A minibinder against NirD, mutant by mutant

The starting design is a 94-residue minibinder that lies along the N-terminal strand of its target, the nitrite reductase small subunit NirD from Bacillales. All structures and outcomes here come from computation, not measurement.

Target: MTTQQSAIYYPAGEIEEFLPQIGRVVEVKGQSLAVFRTSDGTIFAAENRSPHPKGGPLAEGMVSGYDLYDPLYDWKIDLNTGLVQAPDQGQVRMYPVKIENGQVWIAI

Starting design: SYHVLIMEYEVADKKGKKHPFLILINVEEELEEVDVEEILENFKELLEKVGLSEEEIKEKLESIRPIIEEALKEFSEGRAKEIVGGDLRIRLSN

This is the structural model for those sequences.
Amino acid sequence: MTTQQSAIYYPAGEIEEFLPQIGRVVEVKGQSLAVFRTSDGTIFAAENRSPHPKGGPLAEGMVSGYDLYDPLYDWKIDLNTGLVQAPDQGQVRMYPVKIENGQVWIAI
Amino acid sequence: SYHVLIMEYEVADKKGKKHPFLILINVEEELEEVDVEEILENFKELLEKVGLSEEEIKEKLESIRPIIEEALKEFSEGRAKEIVGGDLRIRLSN
């Protein structure tokens, strides 16, 4: 028996549609995602819900480096891990992203 | 050895809207050991979500299977890195 793992990627838009620093809402398979582009061109996809107890859309946050600043609170989220950085605690679900032929693909 | 199969596929729903998909399959062992039925199950789930009938899905899977089998054979023997058949494009990447 071979070990093989598959992932299905859905189209999320052309890379040029994602502006640096700000988030964009993308609907994939009926789920609302917050997609961010860093200044070096890396694309991250997260659930579009703030990890803060009061909630809120995460896509309205701002990115600096690989840090995502929660739009309603001074929480800082590491885009590489989805973890809220100290002294706060929390987690945001992150989704795999691929760039292929200028197209952003997201796996759910 | 570690291999990645990259499958680009497009299918039209009942209303004629085209749905593109990208399927990545990580294979930790030899390409000859790949379970084609597992891959076809992924396609079946996609086709069901697009809303095709059971008959249409069966027909699509029957057309997809030989393309995947050809790609695995050609890739494992080093004769190609890409196979195209119908609306399916399969690439081998490392």
């Amino acid at each position: 028996m071979t070990t093989q793992q598959s992932a299905i990627y859905y189209p999320a838009g052309e890379i040029e549609e994602f502006l640096p620093q700000i988030g964009r809402v993308v609907e994939v398979k009926g789920q609302s995602l917050a997609v961010f582009r860093t200044s070096d061109g890396t694309i991250f996809a997260a659930e579009n819900r703030s990890p803060h107890p009061k909630g809120g859309p995460l896509a309205e946050g701002m990115v600096s480096g690989y840090d995502l600043y929660d739009p309603l609170y001074d929480w800082k989220i590491d885009l590489n891990t989805g973890l809220v950085q100290a002294p706060d605690q929390g987690q945001v679900r992150m989704y795999p992203v691929k760039i292929e032929n200028g197209q952003v693909w997201i796996a759910i | 050895s570690y291999h990645v199969l990259i499958m680009e596929y497009e299918v039209a729903d009942k209303k004629g809207k085209k749905h593109p998909f990208l399927i990545l399959i990580n294979v930790e062992e030899e390409l000859e050991e790949v379970d084609v039925e597992e891959i076809l199950e992924n396609f079946k789930e996609l086709l069901e979500k697009v809303g095709l009938s059971e008959e249409e899905i069966k027909e699509k899977l029957e057309s997809i299977r030989p393309i995947i089998e050809e790609a695995l054979k050609e890739f494992s023997e080093g004769r190609a890195k890409e196979i195209v058949g119908g609306d399916l494009r399969i690439r081998l990447s490392n």

The binder's second strand runs antiparallel to the target strand, with L22, L24, N26 and E28 making backbone hydrogen bonds to target Y9, A7, Q5 and T3, respectively. The following loop meets target T2 and Q4, and the first helix runs back past target Q4, S6 and I8. Each mutant is made from the best design so far, called the template, and compared with it.

1. When L22Y and L24Y are introduced, the predicted complex is much weaker. Both leucines rest against target Y9, with L22 also reaching target W105 and L24 target K98. The mutant cannot be placed reliably. Two aromatic rings may be too bulky here, though their effects cannot be separated.

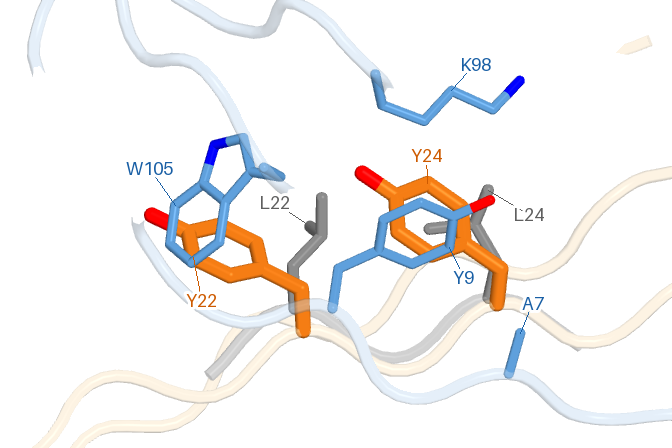
L22Y and L24Y, laid onto the template's pose near target Y9, K98 and W105, with old side chains gray, new ones orange and target residues blue. Here and below, any dashes link polar atoms that lie close in one sampled model; some don't hold up in repeat predictions, and the text doesn't count them.

2. Modelled binding deteriorates after L22K and L24K, and no trustworthy pose emerges. Lysines would bring charge against target Y9 and W105, and a like charge near target K98, which plausibly suits this patch less than leucine does.

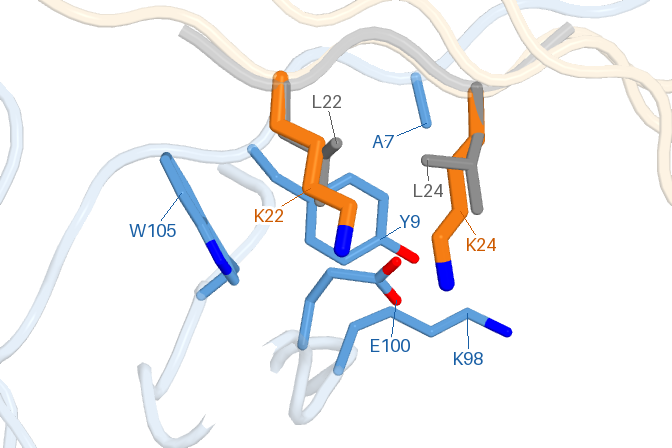
L22K and L24K, laid onto the template's pose near target Y9, K98, E100 and W105.

3. When you put V34M into the binder, predicted affinity falls sharply. This loop valine only grazes target T2 and Q4, and the mutant has no dependable pose, so contacts don't explain the loss. Perhaps valine helps shape the loop.

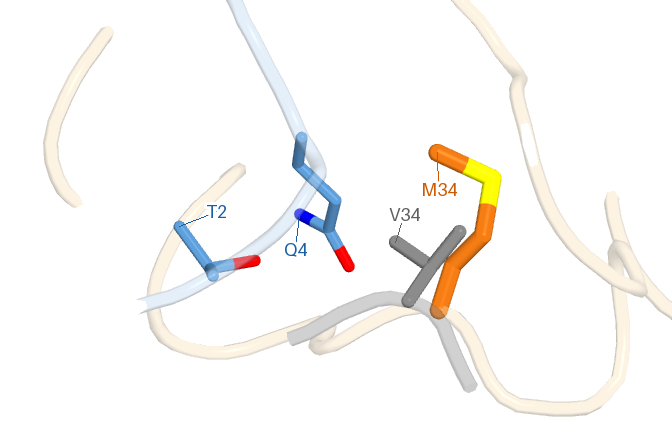
V34M beside target T2 and Q4.

4. The V27T mutant's affinity is estimated to be close to the template's. On the second strand, valine hardly meets target T3 and Q4. The similarly shaped threonine settles against that glutamine, and binder E29 gains a hydrogen bond to target T3, without apparent benefit. The template stays.

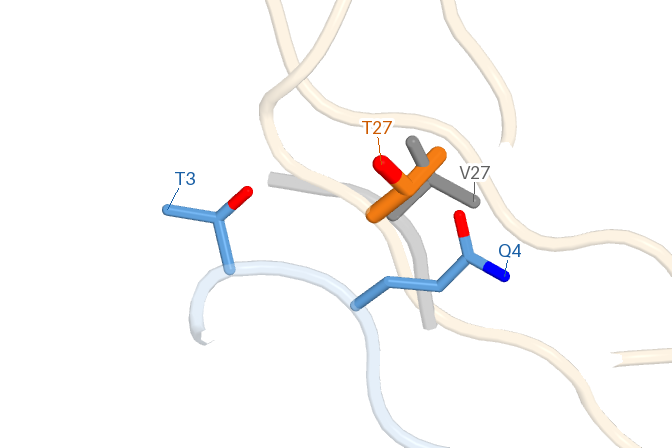
V27T beside target T3 and Q4.

5. For N42E, computed affinity holds steady. Glutamate preserves the hydrogen bond from the first helix to target S6 and adds some packing there. Either polar side chain seems to satisfy the serine hydroxyl, and N42 is retained.

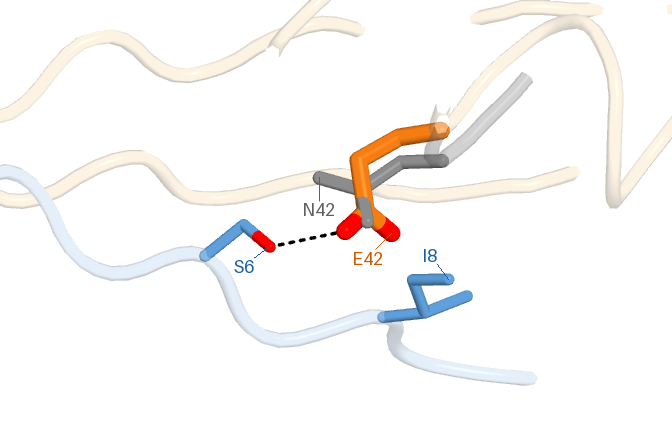
N42E with target S6 and I8.

6. With E29L and V34H, the modelled complex is weaker. Both original loop residues only brush the target's N-terminal end, and the mutant's placement is uncertain. Losing V34 is the likelier cause given V34M, but this pair doesn't isolate it.

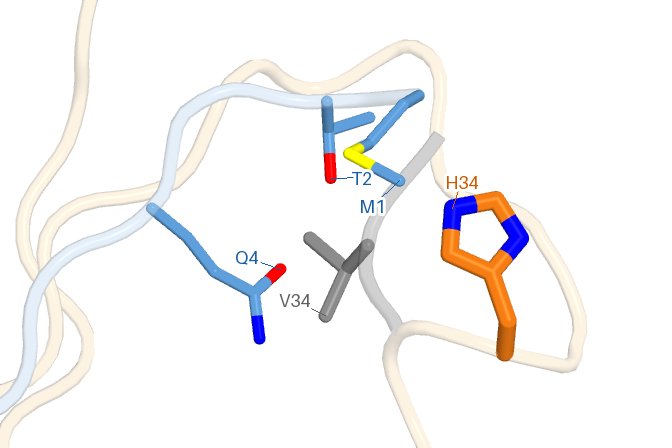
V34H, laid onto the template's pose near target M1, T2 and Q4.

7. Predicted binding deteriorates badly after D35P. The loop aspartate hydrogen-bonds to target Q4 through its backbone, whereas the mutant finds no convincing pose. Proline lacks an amide hydrogen and restricts the main chain, and either could disrupt that arrangement.

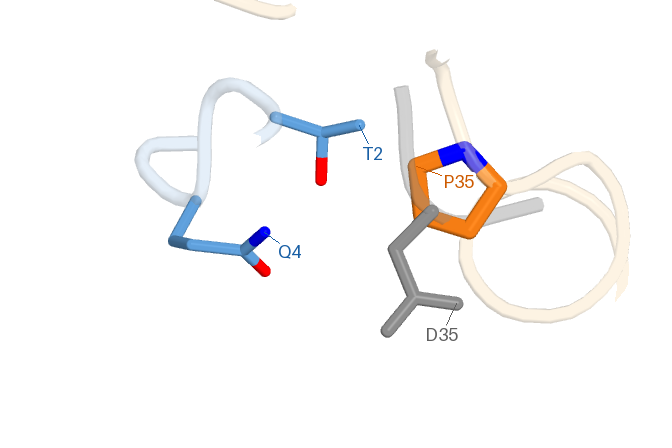
D35P near target T2 and Q4.

8. Put I25Q and V34S into the binder, and expected affinity falls steeply. Strand residue I25 lies against target S6, while V34 skims target T2 and Q4. With both made polar, the binder cannot be confidently positioned, and either mutation could be responsible.

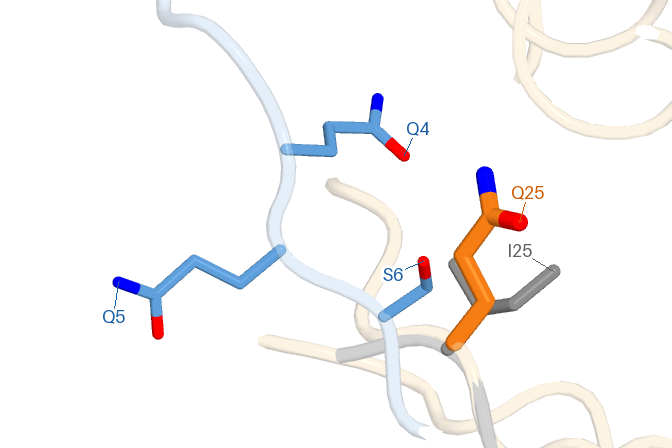
I25Q alongside target Q4, Q5 and S6.

9. With V34S alone, affinity is estimated to be far below the template's. Again the pose is unreliable, so I25Q isn't needed for a large loss. Methionine and serine both fare poorly despite valine's scant target contact, suggesting that the loop needs a compact, branched, nonpolar residue. The starting design remains the template.

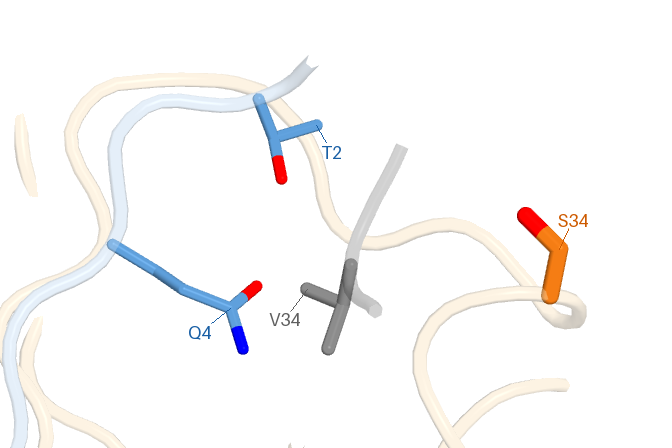
V34S, laid onto the template's pose near target T2 and Q4.

10. For K49E, predicted affinity improves greatly. In the first helix, K49 puts a positive charge close to target K29. Glutamate instead forms a salt bridge with that lysine, hydrogen-bonds to target Y10 and packs against both. Turning repulsion into attraction probably explains much of the gain, and this mutant becomes the template.

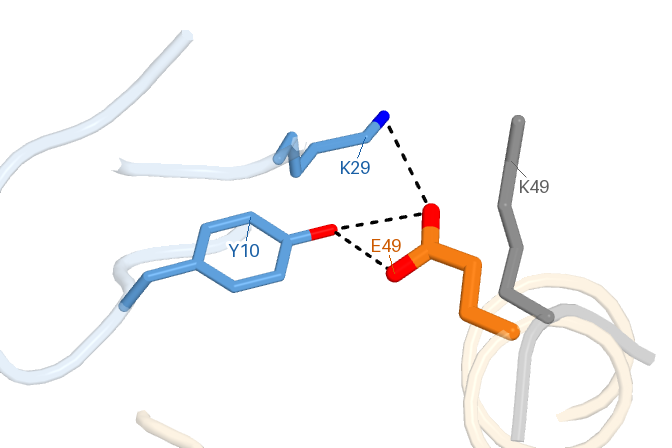
K49E with target Y10 and K29.

11. When E29G is introduced, the computed complex is tighter. The glutamate has no consistent target contact, and glycine only brushes target T2, but the surroundings shift. The binder's E30 backbone and E33 gain hydrogen bonds to target T2, and E38 packs against target Q4, while I25 loses its packing with target Q4 and E28 with target T3. Removing glutamate may let the loop settle better. E29G joins the template.

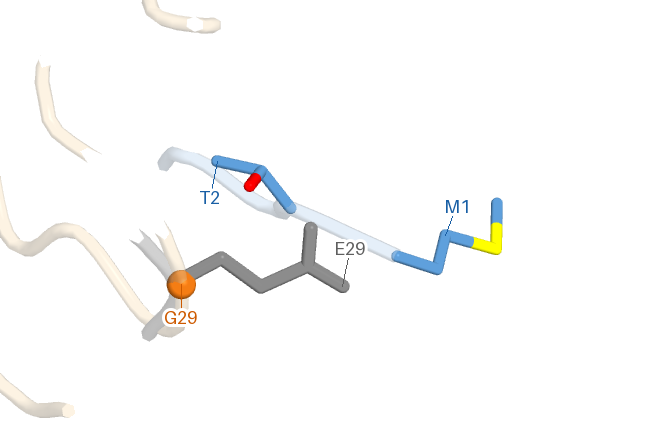
E29G near target M1 and T2.

12. Modelled binding improves after L24V and I25V. The valines preserve the old contacts: V24 pairs with target A7 and touches target Y9 and K98, and V25 rests on target S6. Elsewhere, binder L22 gains target E100 and E45 gains target I8, while L46 leaves target Y10. Small, strand-favoring side chains may seat the sheet better, though neither mutation can be credited alone. Both enter the template.

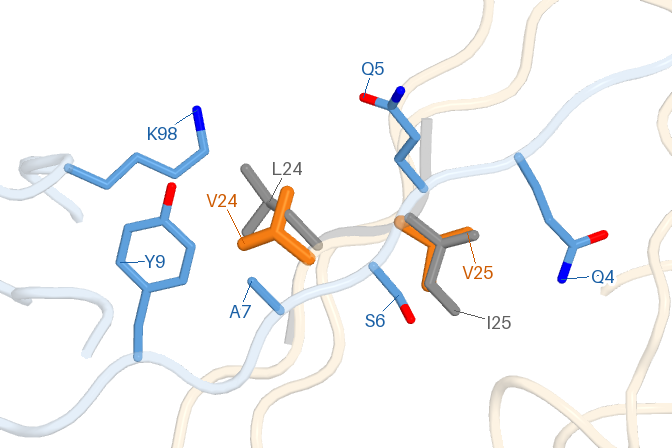
L24V and I25V with target S6, A7, Y9 and K98.

13. When you put F21L into the binder, predicted affinity drops a long way. Phenylalanine on the second strand lies against target Y10, whereas leucine merely grazes target W105. Binder L46 regains contact with target Y10, but E49 stops packing against that ring, and L22 and V25 lose target E100 and S6, respectively. The aromatic pair appears to support the surrounding interface, so F21 stays.

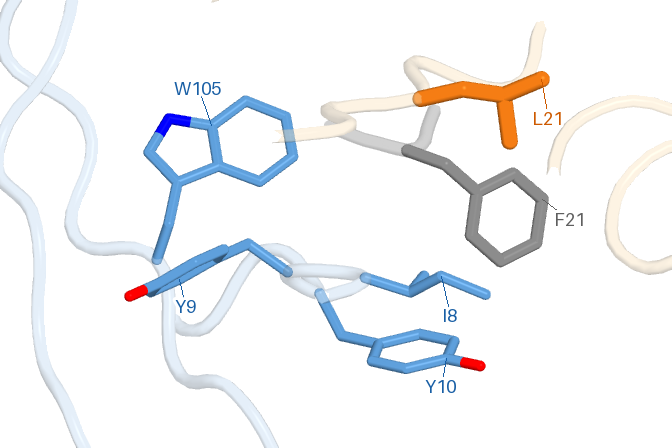
F21L among target I8, Y9, Y10 and W105.

14. The affinity of the mutant carrying L46I and S63E is estimated to be about the template's. Isoleucine covers target I8 as leucine does, consistent with a conservative hydrophobic swap. Position 63, in the second helix, makes no lasting target contact either way. Neither mutation is kept.

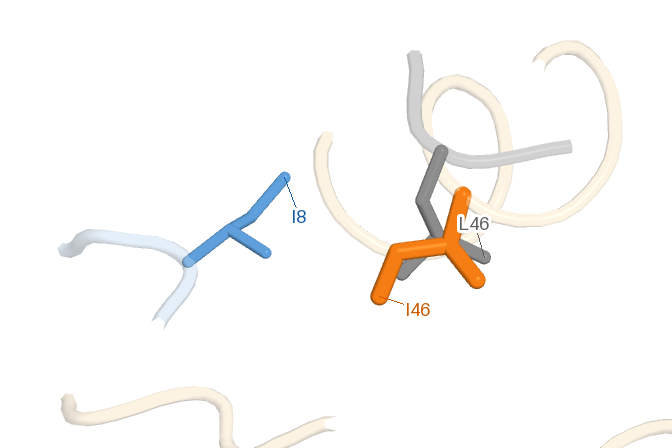
L46I beside target I8.

15. For D35S with K81D, computed affinity is essentially unchanged. Serine keeps the backbone hydrogen bond to target Q4, so the aspartate's charge seems dispensable. Neither residue at loop position 81 steadily engages the target. Binder L46 loses contact with target I8 at no evident cost, and the template stands.

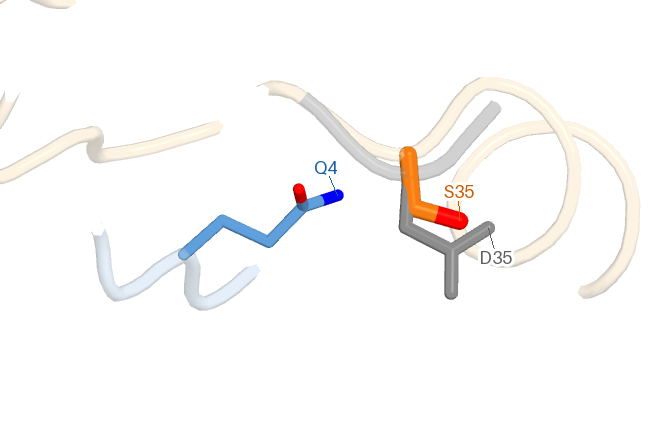
D35S beside target Q4.

16. When G29L and E30Y are introduced, the predicted complex is about as tight as before. Leucine adds packing against target M1 and T2, tyrosine keeps the backbone bond to target T2, and binder E28 gains a hydrogen bond to target T3. This hints that E29G helps by removing glutamate more than by supplying glycine. The pair is not carried forward.

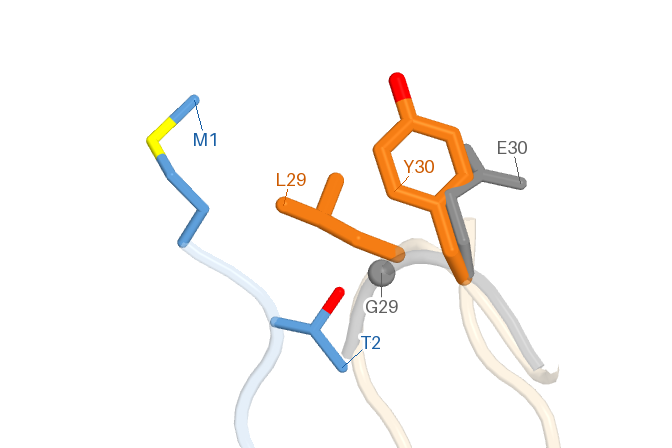
G29L and E30Y with target M1 and T2.

17. Expected binding deteriorates severely after I23Q and E49I. Strand position 23 goes from glancing contact to packing against target I8. I49 still touches target K29 but loses the salt bridge and its hold on target Y10, which binder L46 now meets. Binder V25 and N42 lose their contacts with target S6, and L22 with target E100. The missing carboxylate is a likely cause, although Q23 may contribute.

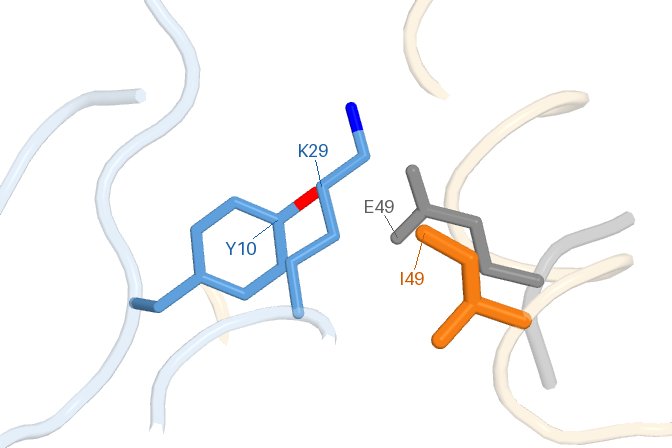
E49I with target Y10 and K29.

18. Put L22R into the unchanged template, and modelled affinity falls. Arginine keeps the backbone pairing with target Y9 and the contact with target W105, and forms a salt bridge with target E100. However, leucine's packing against target Y9 is lost, and the new charge pair apparently doesn't compensate. L22 stays.

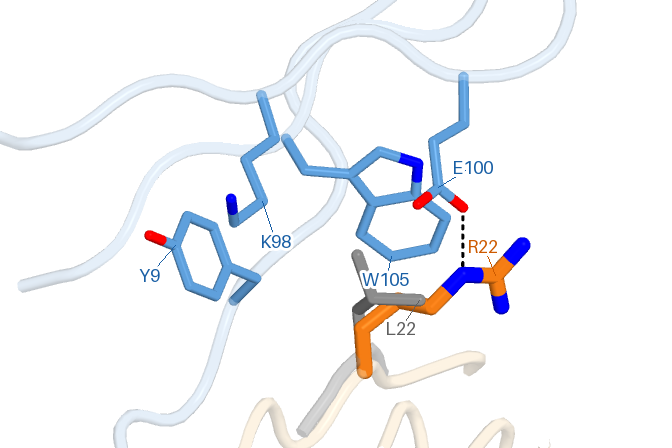
L22R among target Y9, K98, E100 and W105.

19. The D35R mutant's affinity is estimated to be similar to the template's. Arginine retains the backbone bond to target Q4 and also leans against it. With acidic, neutral and basic residues all tolerated, the main chain seems to be what counts here. The mutation is not kept.

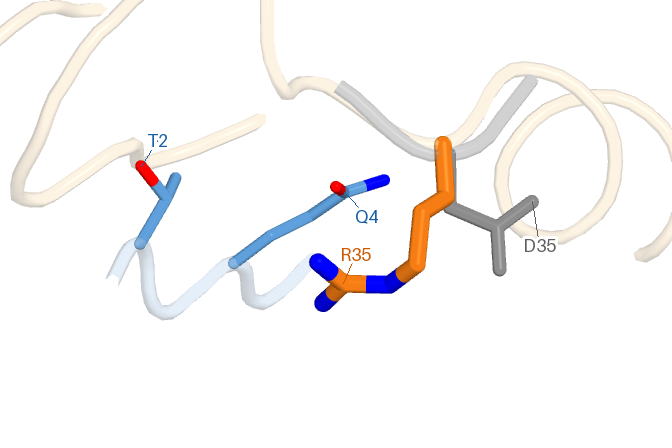
D35R near target T2 and Q4.

The best design is mutant 12, which carries L24V, I25V, E29G and K49E. Its interface is confidently modelled, and it is predicted to bind far better than the start.

Final design: SYHVLIMEYEVADKKGKKHPFLIVVNVEGELEEVDVEEILENFKELLEEVGLSEEEIKEKLESIRPIIEEALKEFSEGRAKEIVGGDLRIRLSN

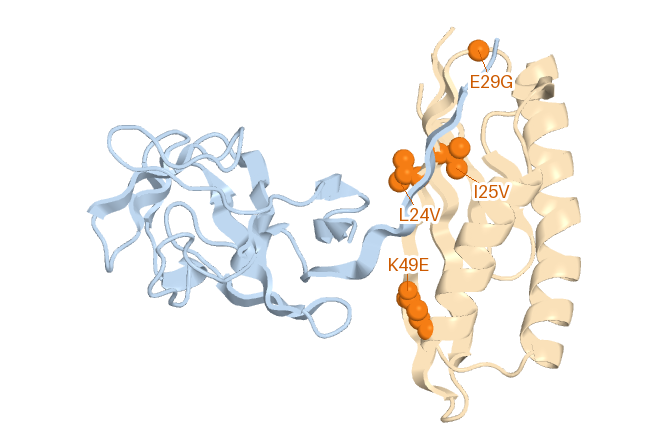
The final complex, with the target pale blue, the binder pale orange and the side chains that differ from the start as orange spheres.

Against NirD, the predictions favor a binder strand that pairs with the target's N-terminal strand through positions 22, 24, 26 and 28. They prefer an aromatic ring at binder position 21 against target Y10, leucine at 22 against target Y9 and W105, and compact valines at 24 and 25, judged as a pair. In the first helix, they favor glutamate at 49 to engage target K29 and Y10, and accept either asparagine or glutamate at 42 and leucine or isoleucine at 46.

In the binder's loop, the predictions favor valine at 34 and the removal of glutamate at 29, while 30 and 35 bond through their backbones and tolerate different side chains. They disfavor proline at 35, lysine at 49, leucine at 21, arginine at 22, and paired tyrosines or lysines at 22 and 24. Preserving the packing around the target's two tyrosines at this site appears to matter more than simply adding contacts.